Substitutions in a minibinder against an SCP2 domain-containing protein

The target is an SCP2 domain-containing protein from Alphaproteobacteria.

Target sequence: MADLASLVEAIRDRAEALSELGYKVRFDLSDTGEAILLDATGGSVEVGEGTGEADAVLKLSTDTLDKLISGRIGPMMAFSTGRLKVEGSQGVALKLAGLLDKD

Starting binder sequence: SALERRENELFERLGAALGAKIRTVEAARASGLSPDSPGPREIKEKIRKEFLAAYEENKVLIARDAFLTKFIDDMRRTLDAQ

Computed backbone of the complex, before any changes:
Amino acid sequence: MADLASLVEAIRDRAEALSELGYKVRFDLSDTGEAILLDATGGSVEVGEGTGEADAVLKLSTDTLDKLISGRIGPMMAFSTGRLKVEGSQGVALKLAGLLDKD
Amino acid sequence: SALERRENELFERLGAALGAKIRTVEAARASGLSPDSPGPREIKEKIRKEFLAAYEENKVLIARDAFLTKFIDDMRRTLDAQ
């Protein structure tokens, strides 16, 4: 089971790929009620647990986020099957999900 | 913004179409039918036409952003594989 700390570290490990995002995105973890805030607005990527204002919000389970980061599900499949829901800019959210997806 | 709303609407239409096609395949298999039998095939073709219409209506919007182009092309490939 992926926990919050391991998910945050997994996203941090992708920091170079995520630096091109240029937006602030929040992950709302539907199964735990926890949140991860990713700030890629400053030319570097800051990732941490917690909530806050964001340009887009991805609503998904910890399992879906883990699968997305590990490339076991793609962003279009997660989105189209309802495993990933988005508030705010869908373009930003789906771009982030694509950058997290390994290949 | 108005551009953001158009992008969101496009993604919702395309995602809904792909999701509907996936569910059609799943429903056919759950009923013991081939996804290529006449009923499911007709539904899949209607959905494919709806997807392509939304794509064509928004061709200019899609083309202005390389990410949108790639993401939607990936959706098309996945939709065609179903």
């Amino acid at each position: 089971m992926a926990d919050l700390a391991s998910l945050v570290e997994a996203i941090r490990d992708r920091a170079e790929a995520l630096s091109e995002l240029g937006y602030k995105v929040r992950f709302d973890l539907s199964d735990t009620g926890e949140a991860i805030l990713l700030d890629a607005t400053g030319g570097s990527v800051e990732v941490g647990e917690g909530t806050g204002e964001a340009d887009a919000v991805l609503k998904l389970s910890t399992d879906t986020l883990d699968k997305l980061i590990s490339g076991r599900i793609g962003p279009m499949m997660a989105f189209s099957t309802g495993r990933l829901k988005v508030e705010g800019s869908q373009g930003v959210a789906l771009k982030l999900a694509g950058l997290l997806d390994k290949d | 913004s108005a551009l953001e709303r158009r992008e969101n609407e496009l993604f919702e239409r395309l995602g809904a179409a792909l999701g509907a096609k996936i569910r059609t395949v799943e429903a056919a298999r759950a009923s013991g039918l081939s996804p290529d039998s006449p009923g499911p095939r007709e539904i899949k073709e209607k959905i494919r036409k709806e997807f392509l219409a939304a794509y064509e209506e928004n061709k200019v919007l899609i083309a202005r952003d390389a990410f949108l182009t790639k993401f939607i092309d990936d959706m098309r490939r996945t939709l065609d594989a179903q």

All structures and outcomes here are computed predictions, and experiments might show something different.

The first trial, E12Y/L18N, is predicted to be strongly deleterious. In the starting binder, E12 hydrogen-bonds to target Q90, while L18, further along helix 1, rests against target M76 and S80. The variant cannot be placed reliably on the target. A polar asparagine is probably a poor partner for methionine, but the effects of the two substitutions cannot be separated.

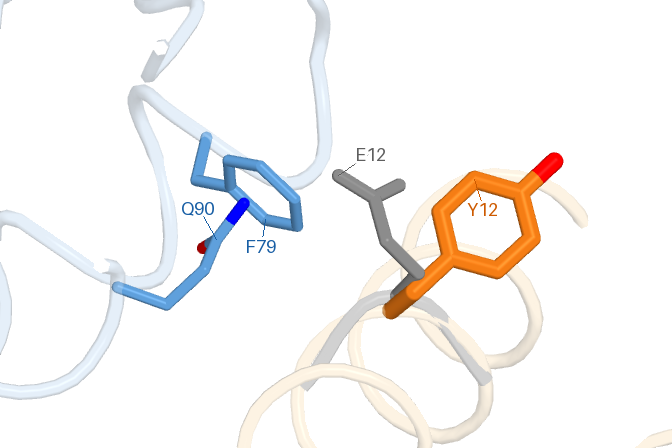
Binder E12Y near target F79 and Q90, with the old side chain gray, the new one orange and target residues blue. Only one of the repeated predictions is pictured each time, with dashes for its possible hydrogen bonds; the text counts only contacts that most of the models share.

G15R is predicted to be neutral and is not kept. The helix 1 glycine only grazes target F79 and S80, whereas arginine lies against both, and binder F71 also gains contact with F79. More contact does not by itself make a better design.

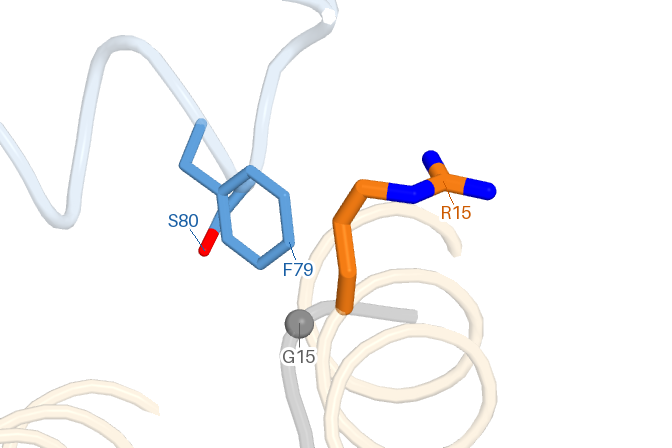
Binder G15R beside target F79 and S80.

G19N, one helical turn along, comes out behind in the prediction. The glycine just brushes target S80, and with asparagine the binding arrangement becomes uncertain. There may be little room for a side chain here.

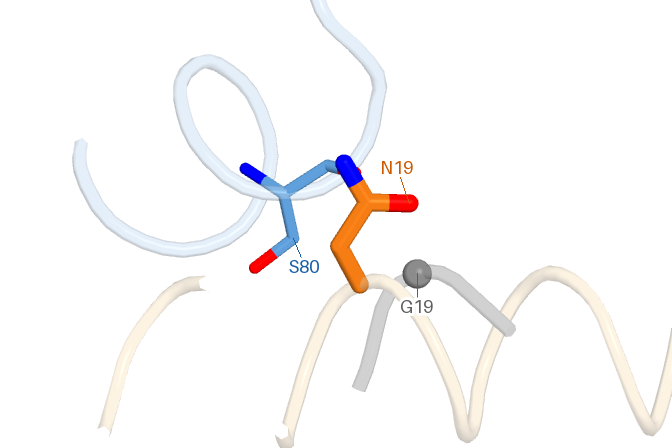
Binder G19N beside target S80.

With L18F, the design falls far behind in the prediction. Leucine's contacts with target M76 and S80 give way to an ill-defined complex. Both side chains are hydrophobic, so the site appears to select for size and shape as well, and a rigid ring may fit it poorly.

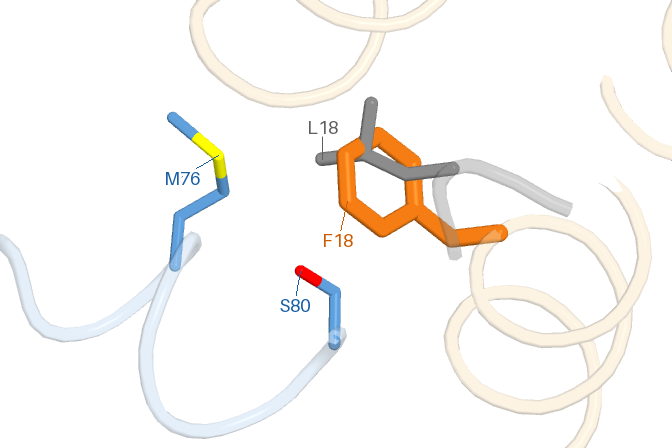
Binder L18F with target M76 and S80.

F67I, in helix 3, is predicted to be deleterious. The phenylalanine lies against target L94 and K95, and the isoleucine variant has no dependable placement. A shorter, branched side chain may be less able to cover both the leucine and the hydrocarbon stem of the lysine.

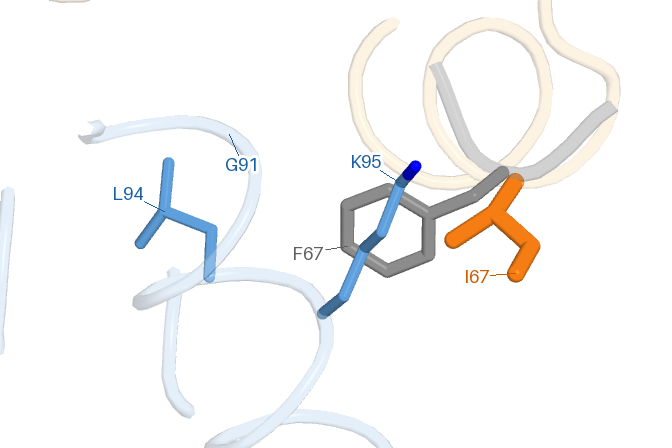
Binder F67I with target G91, L94 and K95.

A53E/N58L comes out ahead of the starting design in the prediction and becomes the best design so far. Neither helix 2 position touches the target steadily, before or after. Elsewhere, binder F67 gains contact with target G98 and binder L68 with target G91, while binder E4 loses its hydrogen bond to the backbone of target S89 and binder F11 leaves target F79. The benefit may be indirect, through a small adjustment of the binder's helices, and cannot be assigned to either substitution alone.

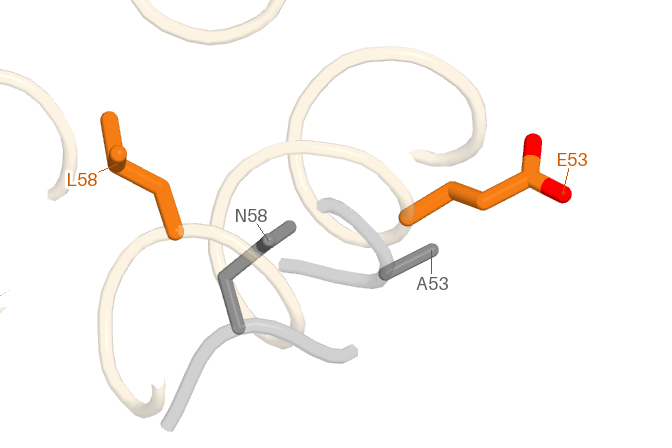
Binder A53E/N58L, with no target residue near enough to be drawn.

Added to this design, L18F/F67D/Q82L is predicted to be deleterious. Here F18 retains the contacts with target M76 and S80, and position 82 makes no lasting contact in either form. D67 still meets target K95 but loses L94 and G98, and brings its negative charge close to target E20. Lost nonpolar contact and charge repulsion plausibly contribute, despite a new contact between binder F11 and target G91.

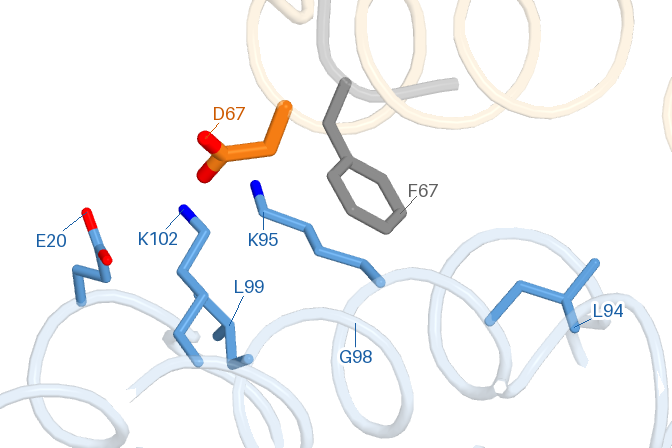
Binder F67D among target residues including E20, L94, K95 and G98.

The prediction puts F71R/M75T/T78L far behind the best design so far. All three original helix 3 residues touch target M76, and F71 also reaches target P75 and L94. No reliable complex emerges for the variant. Placing a charged arginine in this nonpolar patch is a likely cost, although the other substitutions may share in the loss.

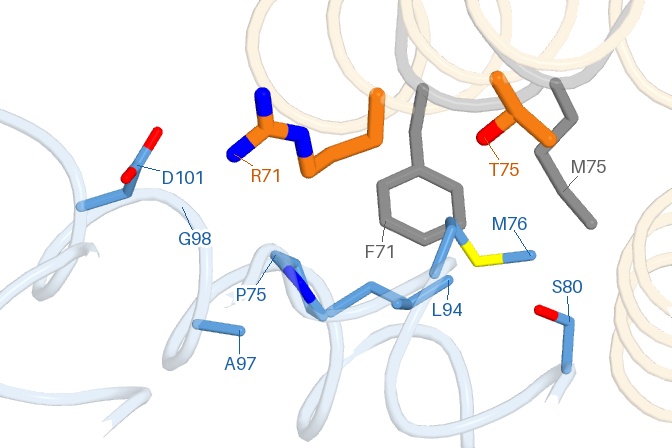
Binder F71R/M75T with target residues including P75, M76 and L94.

E12R is predicted to be beneficial and is carried forward with A53E/N58L. Glutamate's hydrogen bond to target Q90 is replaced by arginine lying against the same residue, and binder E4 loses its remaining contact with target S89. That hydrogen bond thus appears dispensable. The longer side chain or the reversed charge may help, but the contacts do not settle why.

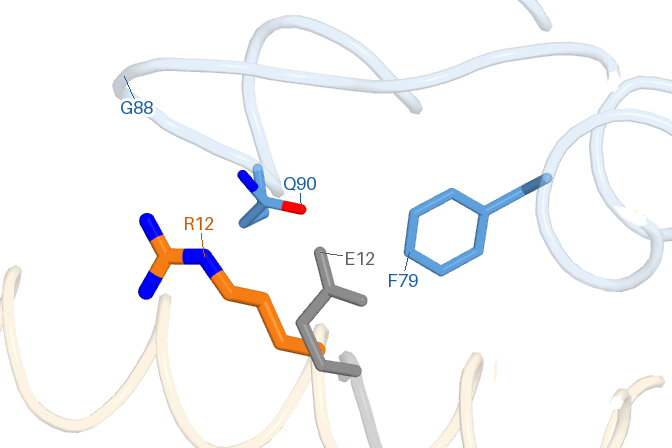
Binder E12R near target F79, G88 and Q90.

For G19R/D65E, the predicted effect is strongly deleterious. Beforehand, G19 skims target S80, and D65, in a binder loop, forms a salt bridge with target K95. Afterward, the binder's position is uncertain. Crowding at position 19 would agree with the G19N trial, though glutamate's extra length could also disturb the salt bridge even while preserving the charge.

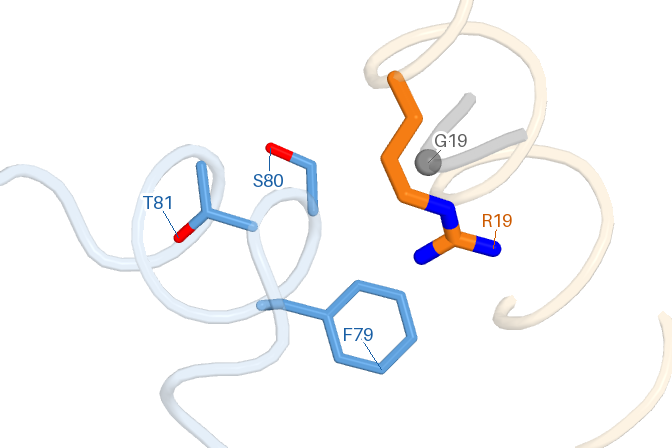
Binder G19R beside target F79, S80 and T81.

L18V/F71K comes out far behind in the prediction. L18 and F71 approach target M76 from different helices, and with both replaced the binder finds no well-defined seat. Valine shortens one hydrophobic side chain, and lysine puts a charge where a ring meets target P75 and L94. Either could undermine the packing.

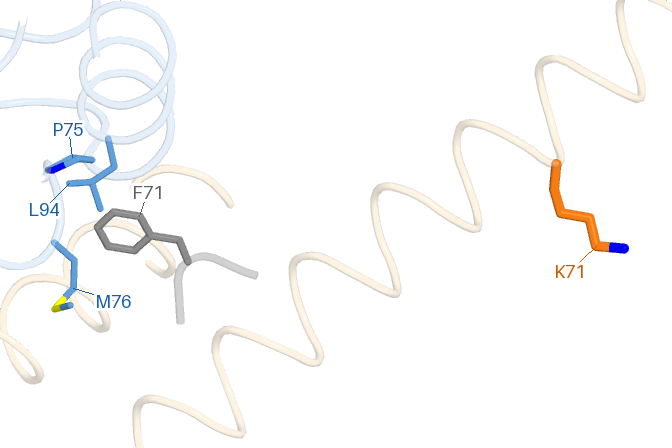
Binder F71K, with the variant laid onto the earlier design's pose, near target P75, M76 and L94.

R12E/L18K is also predicted to be highly deleterious. It undoes the favorable substitution beside target Q90 and puts a charge in place of the leucine against target M76 and S80, leaving no trustworthy arrangement. Earlier designs dock with E12, which suggests that the lysine is the larger problem.

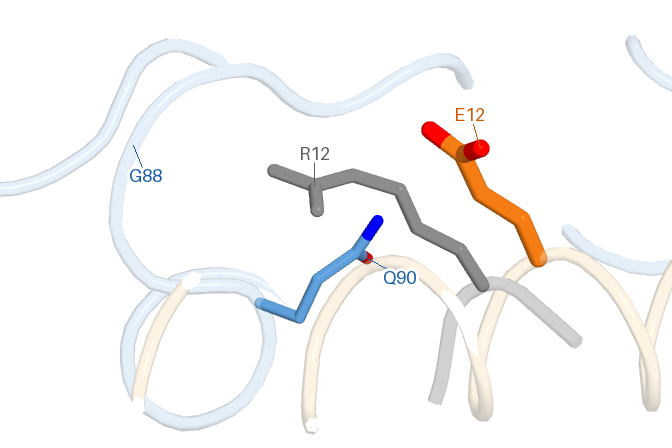
Binder R12E near target G88 and Q90.

I22S alone leaves the design far behind in the prediction. This helix 1 isoleucine sits against target M77, and the serine variant cannot be positioned with confidence. A small polar side chain presumably cannot replace that hydrophobic contact, which seems to matter greatly.

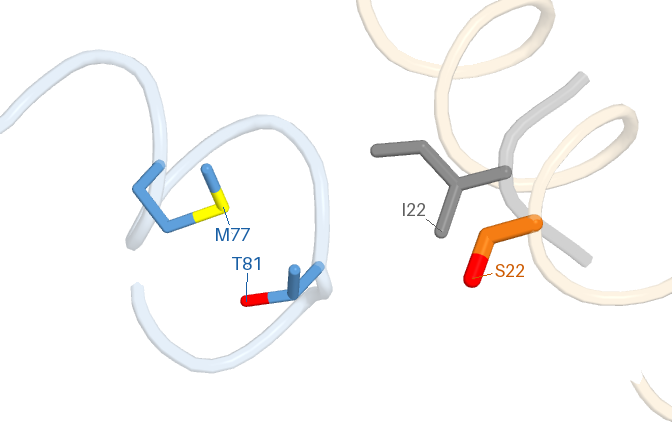
Binder I22S with target M77 and T81.

L18F/F67D/T69N is predicted to be strongly deleterious. Binder T69 has no persistent target contact, but L18 meets target M76 and S80, and F67 spans target L94, K95 and G98. The new contacts are too uncertain to read. L18F is unfavorable alone, and its pairing with F67D has already fallen behind, so the result says little about T69N.

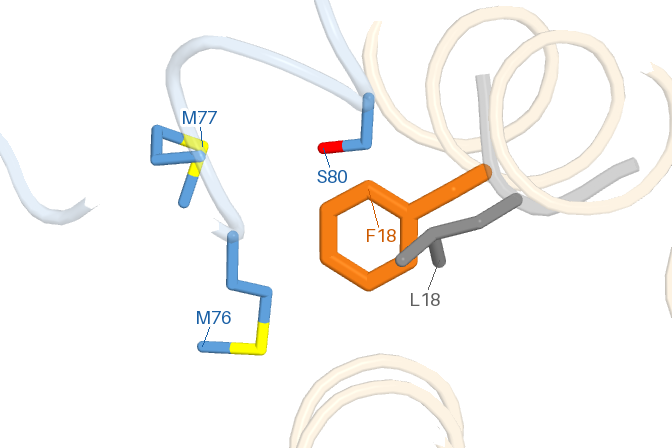
Binder L18F with target M76, M77 and S80.

K21R/A66P/Q82M comes out ahead in the prediction, and all three substitutions join the best design so far. None of these positions engages the target steadily in either form, but binder L68 gains contact with target K95. Proline restricts the backbone and often suits the start of a helix, so P66 might steady the beginning of helix 3. This is conjecture, since no substitution is isolated.

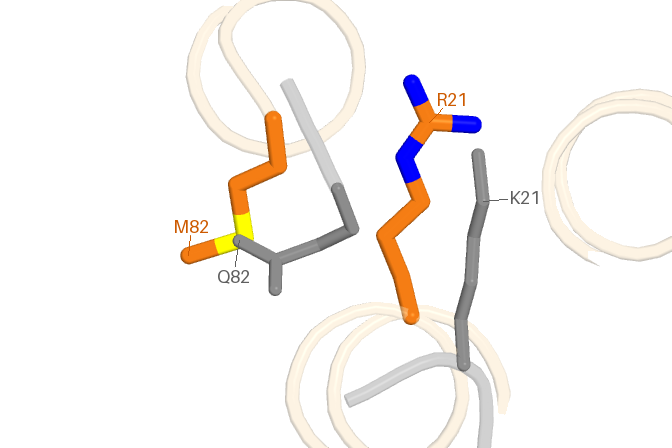
Binder K21R/Q82M, with no target residue near enough to be drawn.

Against this design, L18Y/F71D is predicted to be severely deleterious. The original residues together cover target P75, M76, S80 and L94, while the variant has no clear binding arrangement. Tyrosine may share the apparent shape problem of phenylalanine at position 18, and aspartate would be costly to bury against nonpolar side chains.

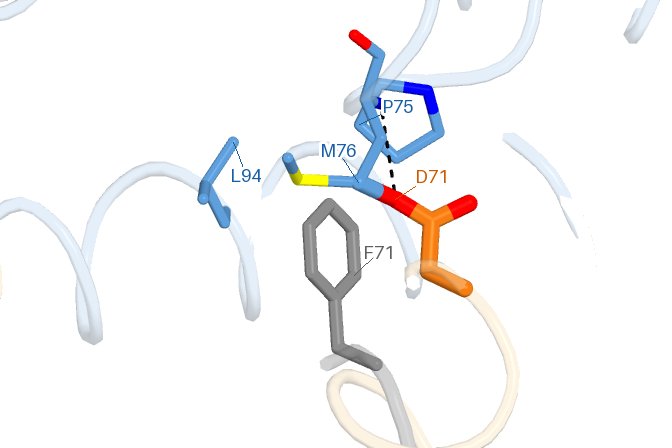
Binder F71D with target P75, M76 and L94.

G19A/R29I/F67H comes out far behind in the prediction. A19, like glycine, makes only glancing contact with target S80, and position 29 has no steady contact either way. H67 stays against target K95 and G98 and adds a hydrogen bond to the K95 backbone, but loses target L94. The new bond may not repay the lost hydrophobic contact, although the other two substitutions could also contribute.

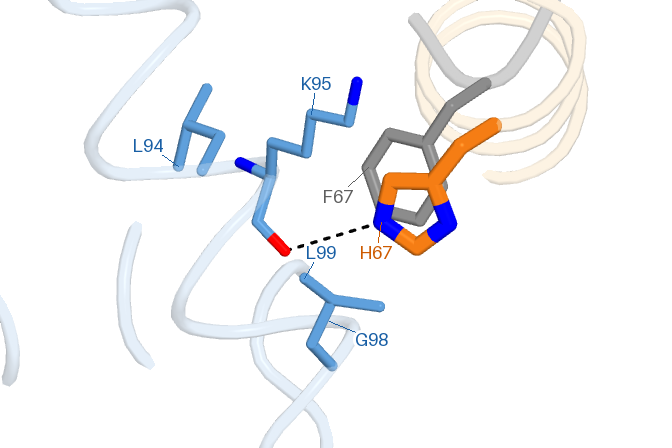
Binder F67H with target L94, K95, G98 and L99.

The best design overall carries E12R/K21R/A53E/N58L/A66P/Q82M. It comes out far ahead of the starting design in the prediction, and its interface is modelled with confidence.

Final binder sequence: SALERRENELFRRLGAALGARIRTVEAARASGLSPDSPGPREIKEKIRKEFLEAYEELKVLIARDPFLTKFIDDMRRTLDAM

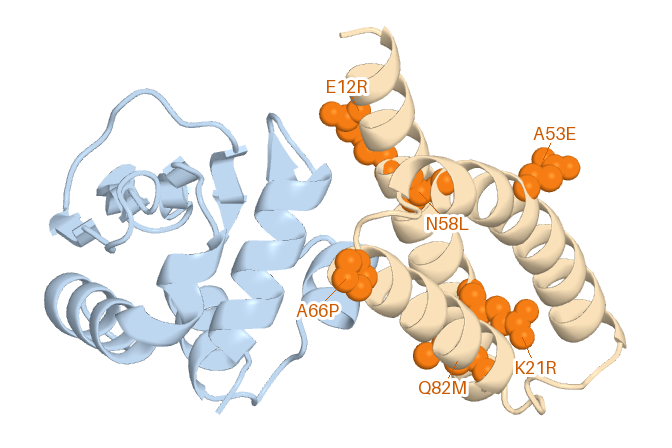
The whole final complex, with the target pale blue, the binder pale orange and the side chains that differ from the start as orange spheres.

The predictions favor a binder that covers the target's nonpolar surface with well-fitted hydrophobic side chains: leucine at 18 against target M76 and S80, isoleucine at 22 against target M77, phenylalanine at 67 across target L94, K95 and G98, and phenylalanine at 71 against target P75, M76 and L94. The evidence for position 71 comes only from combined substitutions. Binder F11, L68, M75 and T78 extend this surface. Around it, binder N8 hydrogen-bonds to the backbone of target Q90, binder D65 pairs with target K95, and arginine is preferred to glutamate at binder position 12.

The predictions disfavor polar or charged replacements at the main hydrophobic positions, an aromatic ring at 18, isoleucine at 67, and each tested replacement of the binder's glycine at 19. They favor keeping these central contacts intact, with gains coming from position 12 and from groups of substitutions that make no steady contact with the target.